User: The target is a PadR family transcriptional regulator from Microbacteriaceae, possibly just one domain of it, and the binder is a nanobody. Residues are numbered sequentially along each chain.
Target sequence: MDYDLVMKSDSSSSDWSRAAMLLLLLHHLSRAPNHGYGLMDLLRAQGFDVKGATVYPQLSKLQGEGLIRSEWHAPESGPARKVMTITPAGEARLSELLQHWASFQDRLDAALGRNITEGEAR
Starting nanobody: QVQLVESGGSLVQPGGSLRLSCAASGRTYLLLVVGWFRQAPGKEREFVAAIRPDDGDTNYADSAKGRFTLSRDNTKNTVYLQMNSLKPDDTAVYYCAARLVATLSPDAERYDYWGQGTQVTVSS

Backbone model:
Amino acid sequence: MDYDLVMKSDSSSSDWSRAAMLLLLLHHLSRAPNHGYGLMDLLRAQGFDVKGATVYPQLSKLQGEGLIRSEWHAPESGPARKVMTITPAGEARLSELLQHWASFQDRLDAALGRNITEGEAR
Amino acid sequence: QVQLVESGGSLVQPGGSLRLSCAASGRTYLLLVVGWFRQAPGKEREFVAAIRPDDGDTNYADSAKGRFTLSRDNTKNTVYLQMNSLKPDDTAVYYCAARLVATLSPDAERYDYWGQGTQVTVSS
Repeated sequence: MDYDLVMKSDSSSSDWSRAAMLLLLLHHLSRAPNHGYGLMDLLRAQGFDVKGATVYPQLSKLQGEGLIRSEWHAPESGPARKVMTITPAGEARLSELLQHWASFQDRLDAALGRNITEGEAR
Repeated sequence: QVQLVESGGSLVQPGGSLRLSCAASGRTYLLLVVGWFRQAPGKEREFVAAIRPDDGDTNYADSAKGRFTLSRDNTKNTVYLQMNSLKPDDTAVYYCAARLVATLSPDAERYDYWGQGTQVTVSS
């Protein structure tokens, strides 16, 4: 758990989405390459209140760490777009983050006196 | 946190059919890809096929194309491998495996969870 989870004032989904933004960006890029506006649209459709001023620095950080790469794509019509793709290192990081998150959920459930249920699909 | 249990392995004659099942339990929402691998005696583990259960997209090894079909029942968190036109070369322990990442990878080292295996024997 290397994220800063300092709660400030308004307890809303936006506070939780900042803590999870790295995981969410890598998750969506693992499903398909995308550009910055496309990623923001996906997160907003899932109920996360995200802004370009927050998302683009995180994408730059991911690229600098070698977890994603970017390439200019020139479609037949319209302007070229910066398309980002998850790398093998990014996939490994995403898997690690998800496993750490699952372990945290288990510890939190135990501390709250809540037993782990068998799969959400059940 | 996640468990995978294979079933359906059996002895069958050449040309026969068999359906394997892989049932997932625990925090199954973490699993984005389910794959099947096999290992014959004295051989390295070999990719057979993989499926992404939420959209049904698949990847088949050449040895499986046309003979093996993946399907899923998401209400049971179960993936099926239908194996038709079985040959003696298909004899192996079949393993179910799962990834936390959406890419349909043929590389066993990229799979995070593994089942115990189920034996398939194709012999007259």
The structures and binding effects discussed here are all computational predictions, not experimental measurements. The first variant carries Thr28Tyr in CDR1 with Val101Gln and Thr103Arg in CDR3. How does it do?

Advisor: It ranks worse in the predictions, so the starting nanobody stays the working design. There, Val101 sits against the target's Glu91, Leu94 and Ser95, Thr103 hydrogen-bonds to the target's Glu91, and Thr28 only grazes the target's Glu120 and Ala121. The variant's own placement is too uncertain to read new contacts from. A likely reason is Val101Gln, which puts a polar side chain where a small hydrophobic one was resting. Arg103 should at least suit Glu91 by charge, so it is harder to blame.

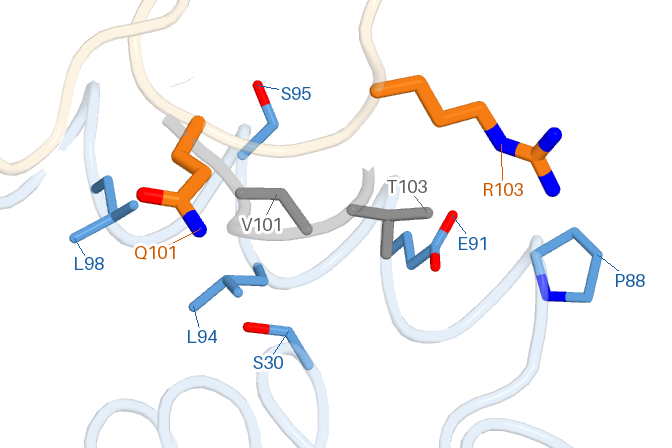
Val101Gln and Thr103Arg, with old side chains in gray, new ones in orange, and the target's Ser30, Pro88, Glu91, Leu94, Ser95 and Leu98 in blue. Throughout, dashed lines are the polar contacts of just the one model drawn; some don't hold up in repeat predictions, and the text doesn't count them.

User: Next, from the same working design: Arg27Thr in CDR1, with Leu100Phe and Thr103Ser in CDR3.

Advisor: Computed binding goes down, and the working design is unchanged. Arg27 had been forming salt bridges with the target's Asp106 and Asp109 and a hydrogen bond with its Gln105. Leu100 lay against the target's Ser95, Leu98 and Gln99, and Thr103 bonded to Glu91. No dependable pose comes with the variant, but threonine carries no charge, so losing the attraction to two aspartates probably matters. The shares of Phe100 and Ser103 can't be separated from that.

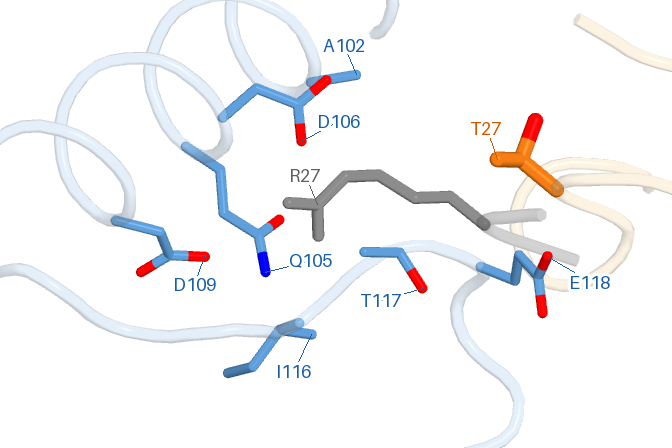
Arg27Thr, near the target's Ala102, Gln105, Asp106, Asp109, Ile116, Thr117 and Glu118.

User: What about Gly26Arg in CDR1, together with Thr103Tyr and Asp112Leu in CDR3?

Advisor: This one is predicted to weaken binding, so nothing is carried forward. Asp112 had hydrogen bonds to the target's Ser95 and Gln99, and Thr103 had one to Glu91. Gly26 made only marginal contact with the target's Gly119 and Glu120. The new interface can't be read reliably. One plausible cause is that leucine's side chain cannot hydrogen-bond, leaving Ser95 and Gln99 without their polar partner.

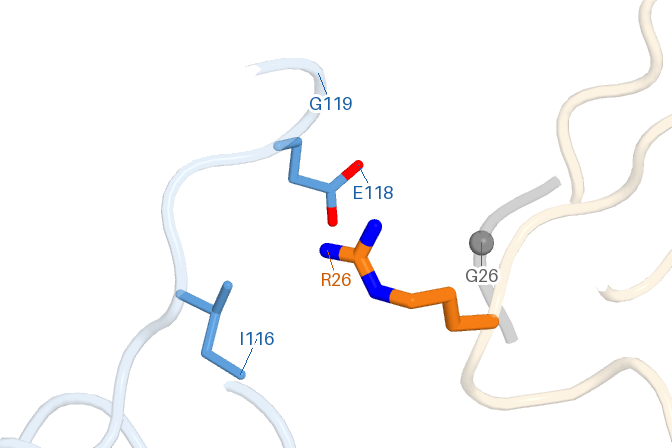
Gly26Arg, near the target's Ile116, Glu118 and Gly119.

User: And Gly26Asp and Leu30Ile in CDR1, with Leu100Ala in CDR3?

Advisor: It is expected to hurt, and the working design stands. Leu100 is the residue with most to lose: it covers the target's Ser95, Leu98 and Gln99. Leu30 touches the target's Leu98 and Ala102 only lightly, and Gly26 is similarly peripheral. The model doesn't settle on a position for this variant. Size offers a reasonable inference, since alanine is too small to fill the space that leucine fills.

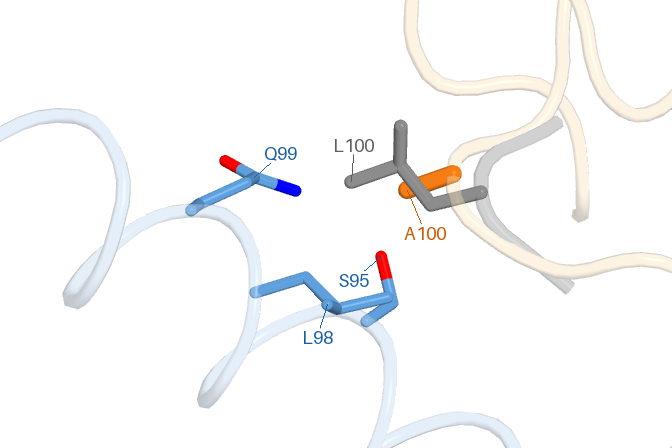
Leu100Ala, with the variant laid onto the earlier design's pose, near the target's Ser95, Leu98 and Gln99.

User: Now Leu30Glu and Leu32Tyr in CDR1, plus Thr103Ala in CDR3.

Advisor: The variant ranks worse by prediction and is set aside. In the working design, Leu30 lies at the edge of the target's Leu98 and Ala102, Leu32 just reaches its His27, and Thr103 hydrogen-bonds to Glu91. The modelled pose is again too unsure to show what replaces these contacts. Leu30Glu is a fair suspect, because it brings a charge up to two nonpolar target residues.

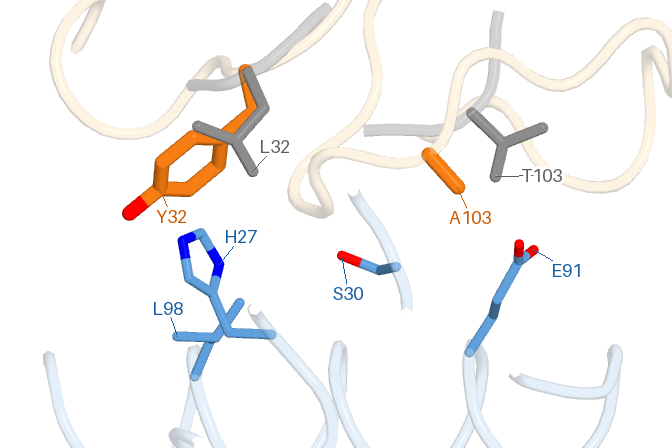
Thr103Ala and Leu32Tyr, near the target's His27, Ser30, Glu91 and Leu98.

User: How does Gly26Asp in CDR1 fare with Arg99His and Val101Pro in CDR3?

Advisor: Computed binding drops, so the working design keeps its place. Arg99 forms a salt bridge with the target's Glu91, while Val101 rests on Glu91, Leu94 and Ser95. What the variant does instead is unclear, as its placement isn't reliable. Histidine is usually only partly charged near neutral pH, so a weaker attraction to Glu91 may contribute. Pro101 could also be at fault, and this variant doesn't tell the two apart.

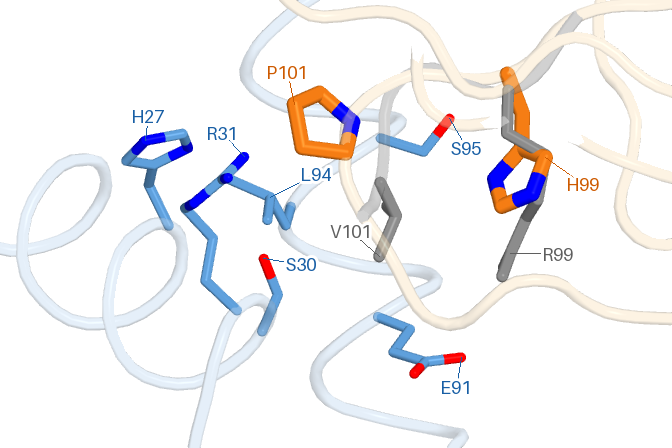
Val101Pro and Arg99His, with the variant laid onto the earlier design's pose, near the target's His27, Ser30, Arg31, Glu91, Leu94 and Ser95.

User: Then Leu30Met in CDR1, with Thr103Asp and Arg110Asn in CDR3?

Advisor: Binding is predicted to weaken, and none of the three edits is kept. Two of them alter the surroundings of the target's Glu91, which Thr103 meets through a hydrogen bond and Arg110 through a salt bridge. No trustworthy new contacts are available. The charges suggest an explanation: Asp103 adds a negative group near Glu91 just as Asn110 removes a positive one.

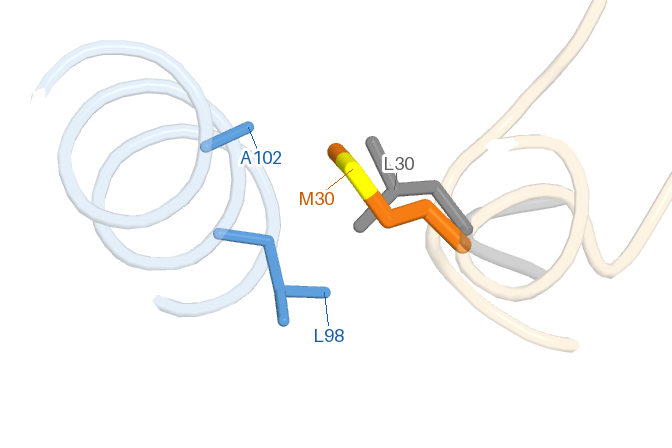
Leu30Met, near the target's Leu98 and Ala102.

User: Try Tyr29Trp in CDR1, with Asp112Trp and Tyr113His in CDR3.

Advisor: The predictions put it about level with the working design, which therefore stays. Tyr29 had a hydrogen bond to the target's Gln105, Asp112 had bonds to Ser95 and Gln99, and Tyr113 skimmed Gln99. With no firm pose for the variant, the contacts don't explain why the ranking holds steady. The three edits may be neutral, or they may offset one another.

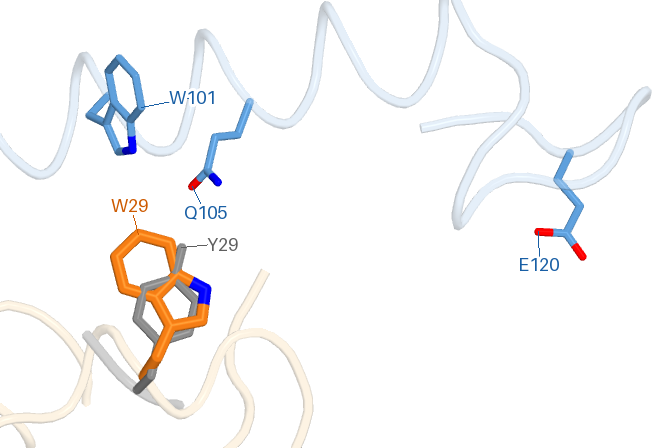
Tyr29Trp, near the target's Trp101, Gln105 and Glu120.

User: Next come Leu32Phe in CDR1, Asp55Gly in CDR2 and Val101Pro in CDR3.

Advisor: It ranks worse in the modelling, so there is no change to the working design. Asp55 makes a salt bridge with the target's Arg31, but so does neighbouring Asp54, which makes the cost of losing Asp55 hard to judge. Val101 sits on Glu91, Leu94 and Ser95, and Leu32 is near His27. The variant's interface is not resolved with any confidence. Proline stiffens the chain, so Val101Pro may disturb the CDR3 loop.

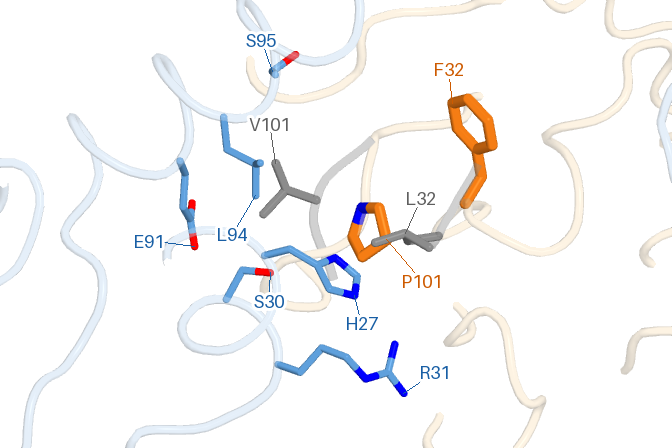
Val101Pro and Leu32Phe, with the variant laid onto the earlier design's pose, near the target's His27, Ser30, Arg31, Glu91, Leu94 and Ser95.

User: And Leu32Gln in CDR1 with Thr103Val and Pro106Thr in CDR3?

Advisor: Computed binding goes up by a large margin, and all three edits enter the working design. Gln32 now reaches the target's Arg31 as well as His27, though lightly. Val103 gives up the hydrogen bond to Glu91 but lies against both Ser30 and Glu91. Position 106 has no lasting target contact before or after. Arg27 loses its hydrogen bond to Gln105, so the gain isn't a matter of more hydrogen bonds. A polar side chain may simply suit His27 and Arg31 better than leucine, but no variant separates the three edits.

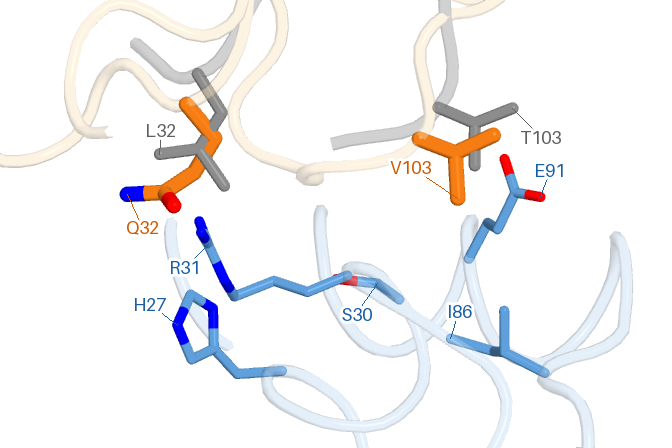
Thr103Val and Leu32Gln, near the target's His27, Ser30, Arg31, Ile86 and Glu91.

User: Starting from that new working design, what do Val103Pro, Arg110Ala and Asp112Gly do, all in CDR3?

Advisor: They are expected to hurt together, and the working design keeps Val103, Arg110 and Asp112. Pro103 still lies on the target's Ser30 and Glu91, so contact there is not what disappears. Arg110, by now only skirting Pro88 and Glu91, becomes an alanine that touches nothing. Asp112 loses its hydrogen bonds to Ser95 and Gln99. That last change is the likeliest cause, as glycine has no side chain to bond with.

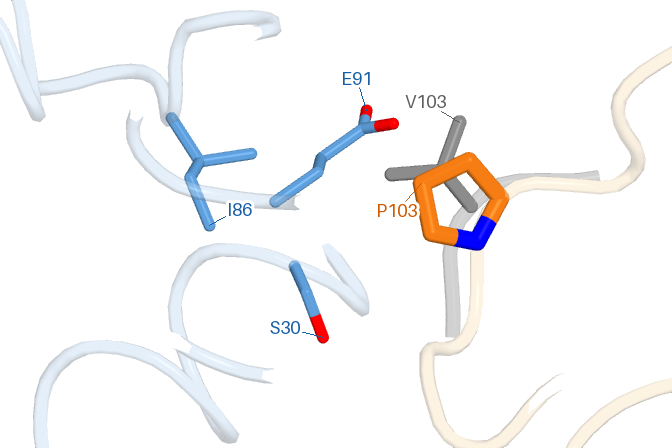
Val103Pro, near the target's Ser30, Ile86 and Glu91.

User: Now Pro53Leu and Asp55His in CDR2, with Asp112Ser in CDR3.

Advisor: This variant ranks far better in the predictions and becomes the working design, with all three edits carried forward. On paper there are losses: His55 no longer pairs with the target's Arg31, and Ser112 keeps the hydrogen bond to Ser95 but not the one to Gln99. Leu53, like Pro53, has no steady contact. The gains lie at residues that weren't edited. Arg27 regains its hydrogen bond to Gln105, Arg52 bonds to the backbone of Arg31, and Asp54 presses against Arg31 while keeping its salt bridge. Perhaps one aspartate is enough for Arg31's charge, though the contacts don't show which edit brings the improvement.

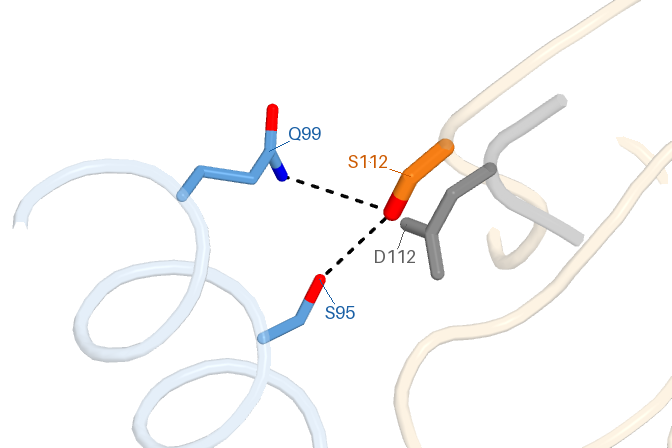
Asp112Ser, near the target's Ser95 and Gln99.

User: From there, consider Leu30Ile in CDR1, Arg52Tyr in CDR2 and Ser112Asn in CDR3.

Advisor: Predicted binding falls sharply, so the edits are dropped. Tyr52 has no steady target contact, whereas Arg52 lay against the target's Arg31 and bonded to its backbone. Asn112 merely brushes Ser95 and Gln99 where Ser112 had a hydrogen bond to Ser95. Ile30 stays as marginal as Leu30. Around them, Arg27 loses its bond to Gln105, Gln32 its bond to Arg31, and Asp54 its close packing on Arg31. Arg52 sits near a like charge, yet removing it brings no visible benefit here, probably because its polar contact is worth more.

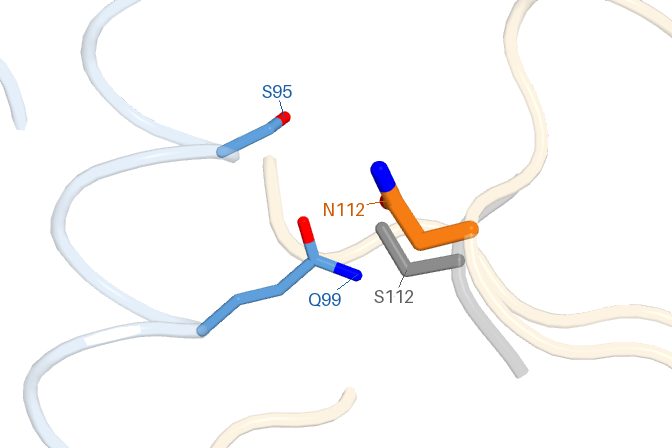
Ser112Asn, near the target's Ser95 and Gln99.

User: What happens with Tyr29Lys in CDR1 and Leu100Tyr and Ala102Glu in CDR3?

Advisor: The variant is predicted to bind far more weakly, and the working design is untouched. All three positions were in use: Tyr29 bonded to the target's Gln105, Leu100 covered Leu98 and Gln99, and the binder's Ala102 sat against Arg31. The new arrangement can't be trusted in detail. Tyr100 is bulkier and more polar than leucine, which may fit poorly beside Leu98. Glu102 ought to attract Arg31, so charge alone doesn't account for the result.

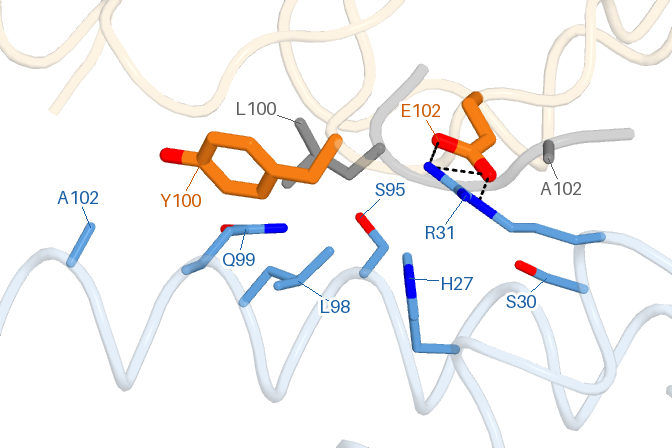
Leu100Tyr and Ala102Glu, near the target's His27, Ser30, Arg31, Ser95, Leu98, Gln99 and Ala102.

User: And Arg27Lys in CDR1, Arg52Pro in CDR2 and Val101Ala in CDR3?

Advisor: It ranks far worse by computation, so the working design holds. Lys27 does much of Arg27's work: it keeps the hydrogen bond to the target's Gln105 and the salt bridge to Asp106, and it touches the target's Ala102, but it loses Asp109. Pro52 has no steady contact at all. Ala101 still meets Glu91 but no longer Leu94 or Ser95. Leu100 picks up Ser95, while Ser112 loses its bond there. The clearest inference concerns Arg52Pro, since proline has no polar side chain to reach Arg31.

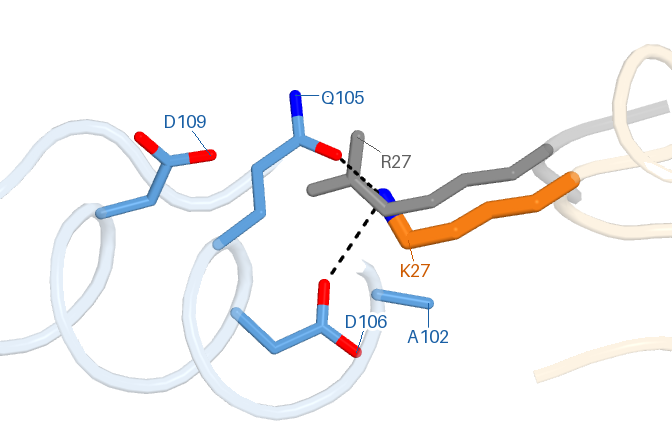
Arg27Lys, near the target's Ala102, Gln105, Asp106 and Asp109.

User: How about Arg27Leu in CDR1, with Arg110Phe and Ser112Asn in CDR3?

Advisor: Binding is expected to weaken, and the working design remains as it was. Leu27 rests on the target's Ala102 and Gln105 but has lost the hydrogen bond and both salt bridges. Phe110 makes no steady contact, where Arg110 only grazed Pro88. Asn112 this time keeps the bond to Ser95 and adds contact with Gln99. Gln1 gains a backbone hydrogen bond to Asp106, and Val103 moves off Ser30. The missing charge at position 27 is the most plausible cause, because leucine cannot pair with Asp106 or Asp109.

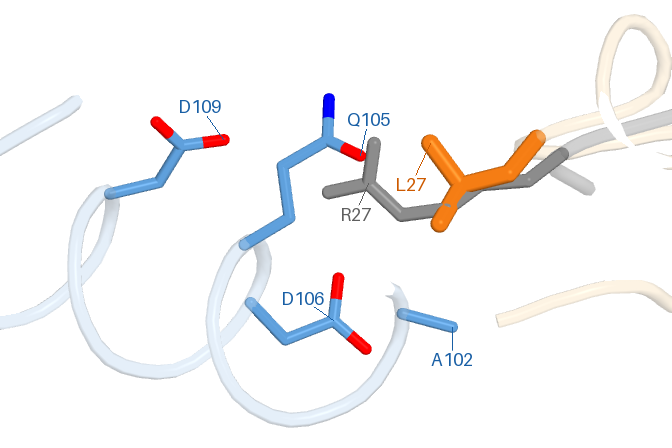
Arg27Leu, near the target's Ala102, Gln105, Asp106 and Asp109.

User: Which design leads overall, and what does this target want from a binder?

Advisor: The leader is the working design with Leu32Gln, Pro53Leu, Asp55His, Thr103Val, Pro106Thr and Asp112Ser. It is predicted to bind far better than the starting nanobody, with moderate confidence in its modelled interface.
Best design: QVQLVESGGSLVQPGGSLRLSCAASGRTYLLQVVGWFRQAPGKEREFVAAIRLDHGDTNYADSAKGRFTLSRDNTKNTVYLQMNSLKPDDTAVYYCAARLVAVLSTDAERYSYWGQGTQVTVSS

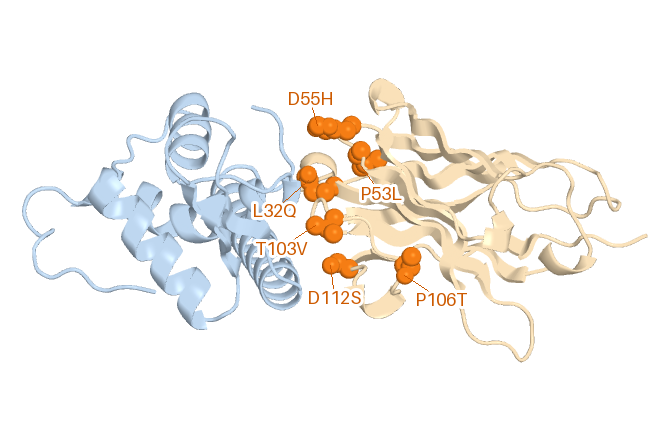
The whole complex, with the target in pale blue, the nanobody in pale orange, and the side chains that differ from the start as orange spheres.

The predictions favor matching charge at three places on the target. Asp106 and Asp109 call for a positive side chain at binder position 27, where arginine outranks the variants with threonine, lysine or leucine. Glu91 favors arginine at 99. Arg31 favors an aspartate at 54, with Arg52 bonding to its backbone; both variants that replace Arg52 fall far behind. A second aspartate at 55 looks dispensable.

Between those charges, the target's Leu94, Ser95, Leu98 and Gln99 favor compact hydrophobic side chains: valine at 101 and leucine at 100. Every variant that changes either one ranks worse, whether the replacement is smaller, bulkier, polar or proline. Valine at 103 and glutamine at 32 appear in the leading design, but they arrived together, so their separate value is unknown. At 112, a small side chain that hydrogen-bonds to Ser95 seems to suffice; leucine and glycine appear only in weaker variants, and the tryptophan variant merely holds level.

What to avoid, then, is losing the positive charge at 27, adding a negative one near Glu91, or reshaping 100 and 101. Most of these edits were tested in groups, so each lesson is a lean, not a proof.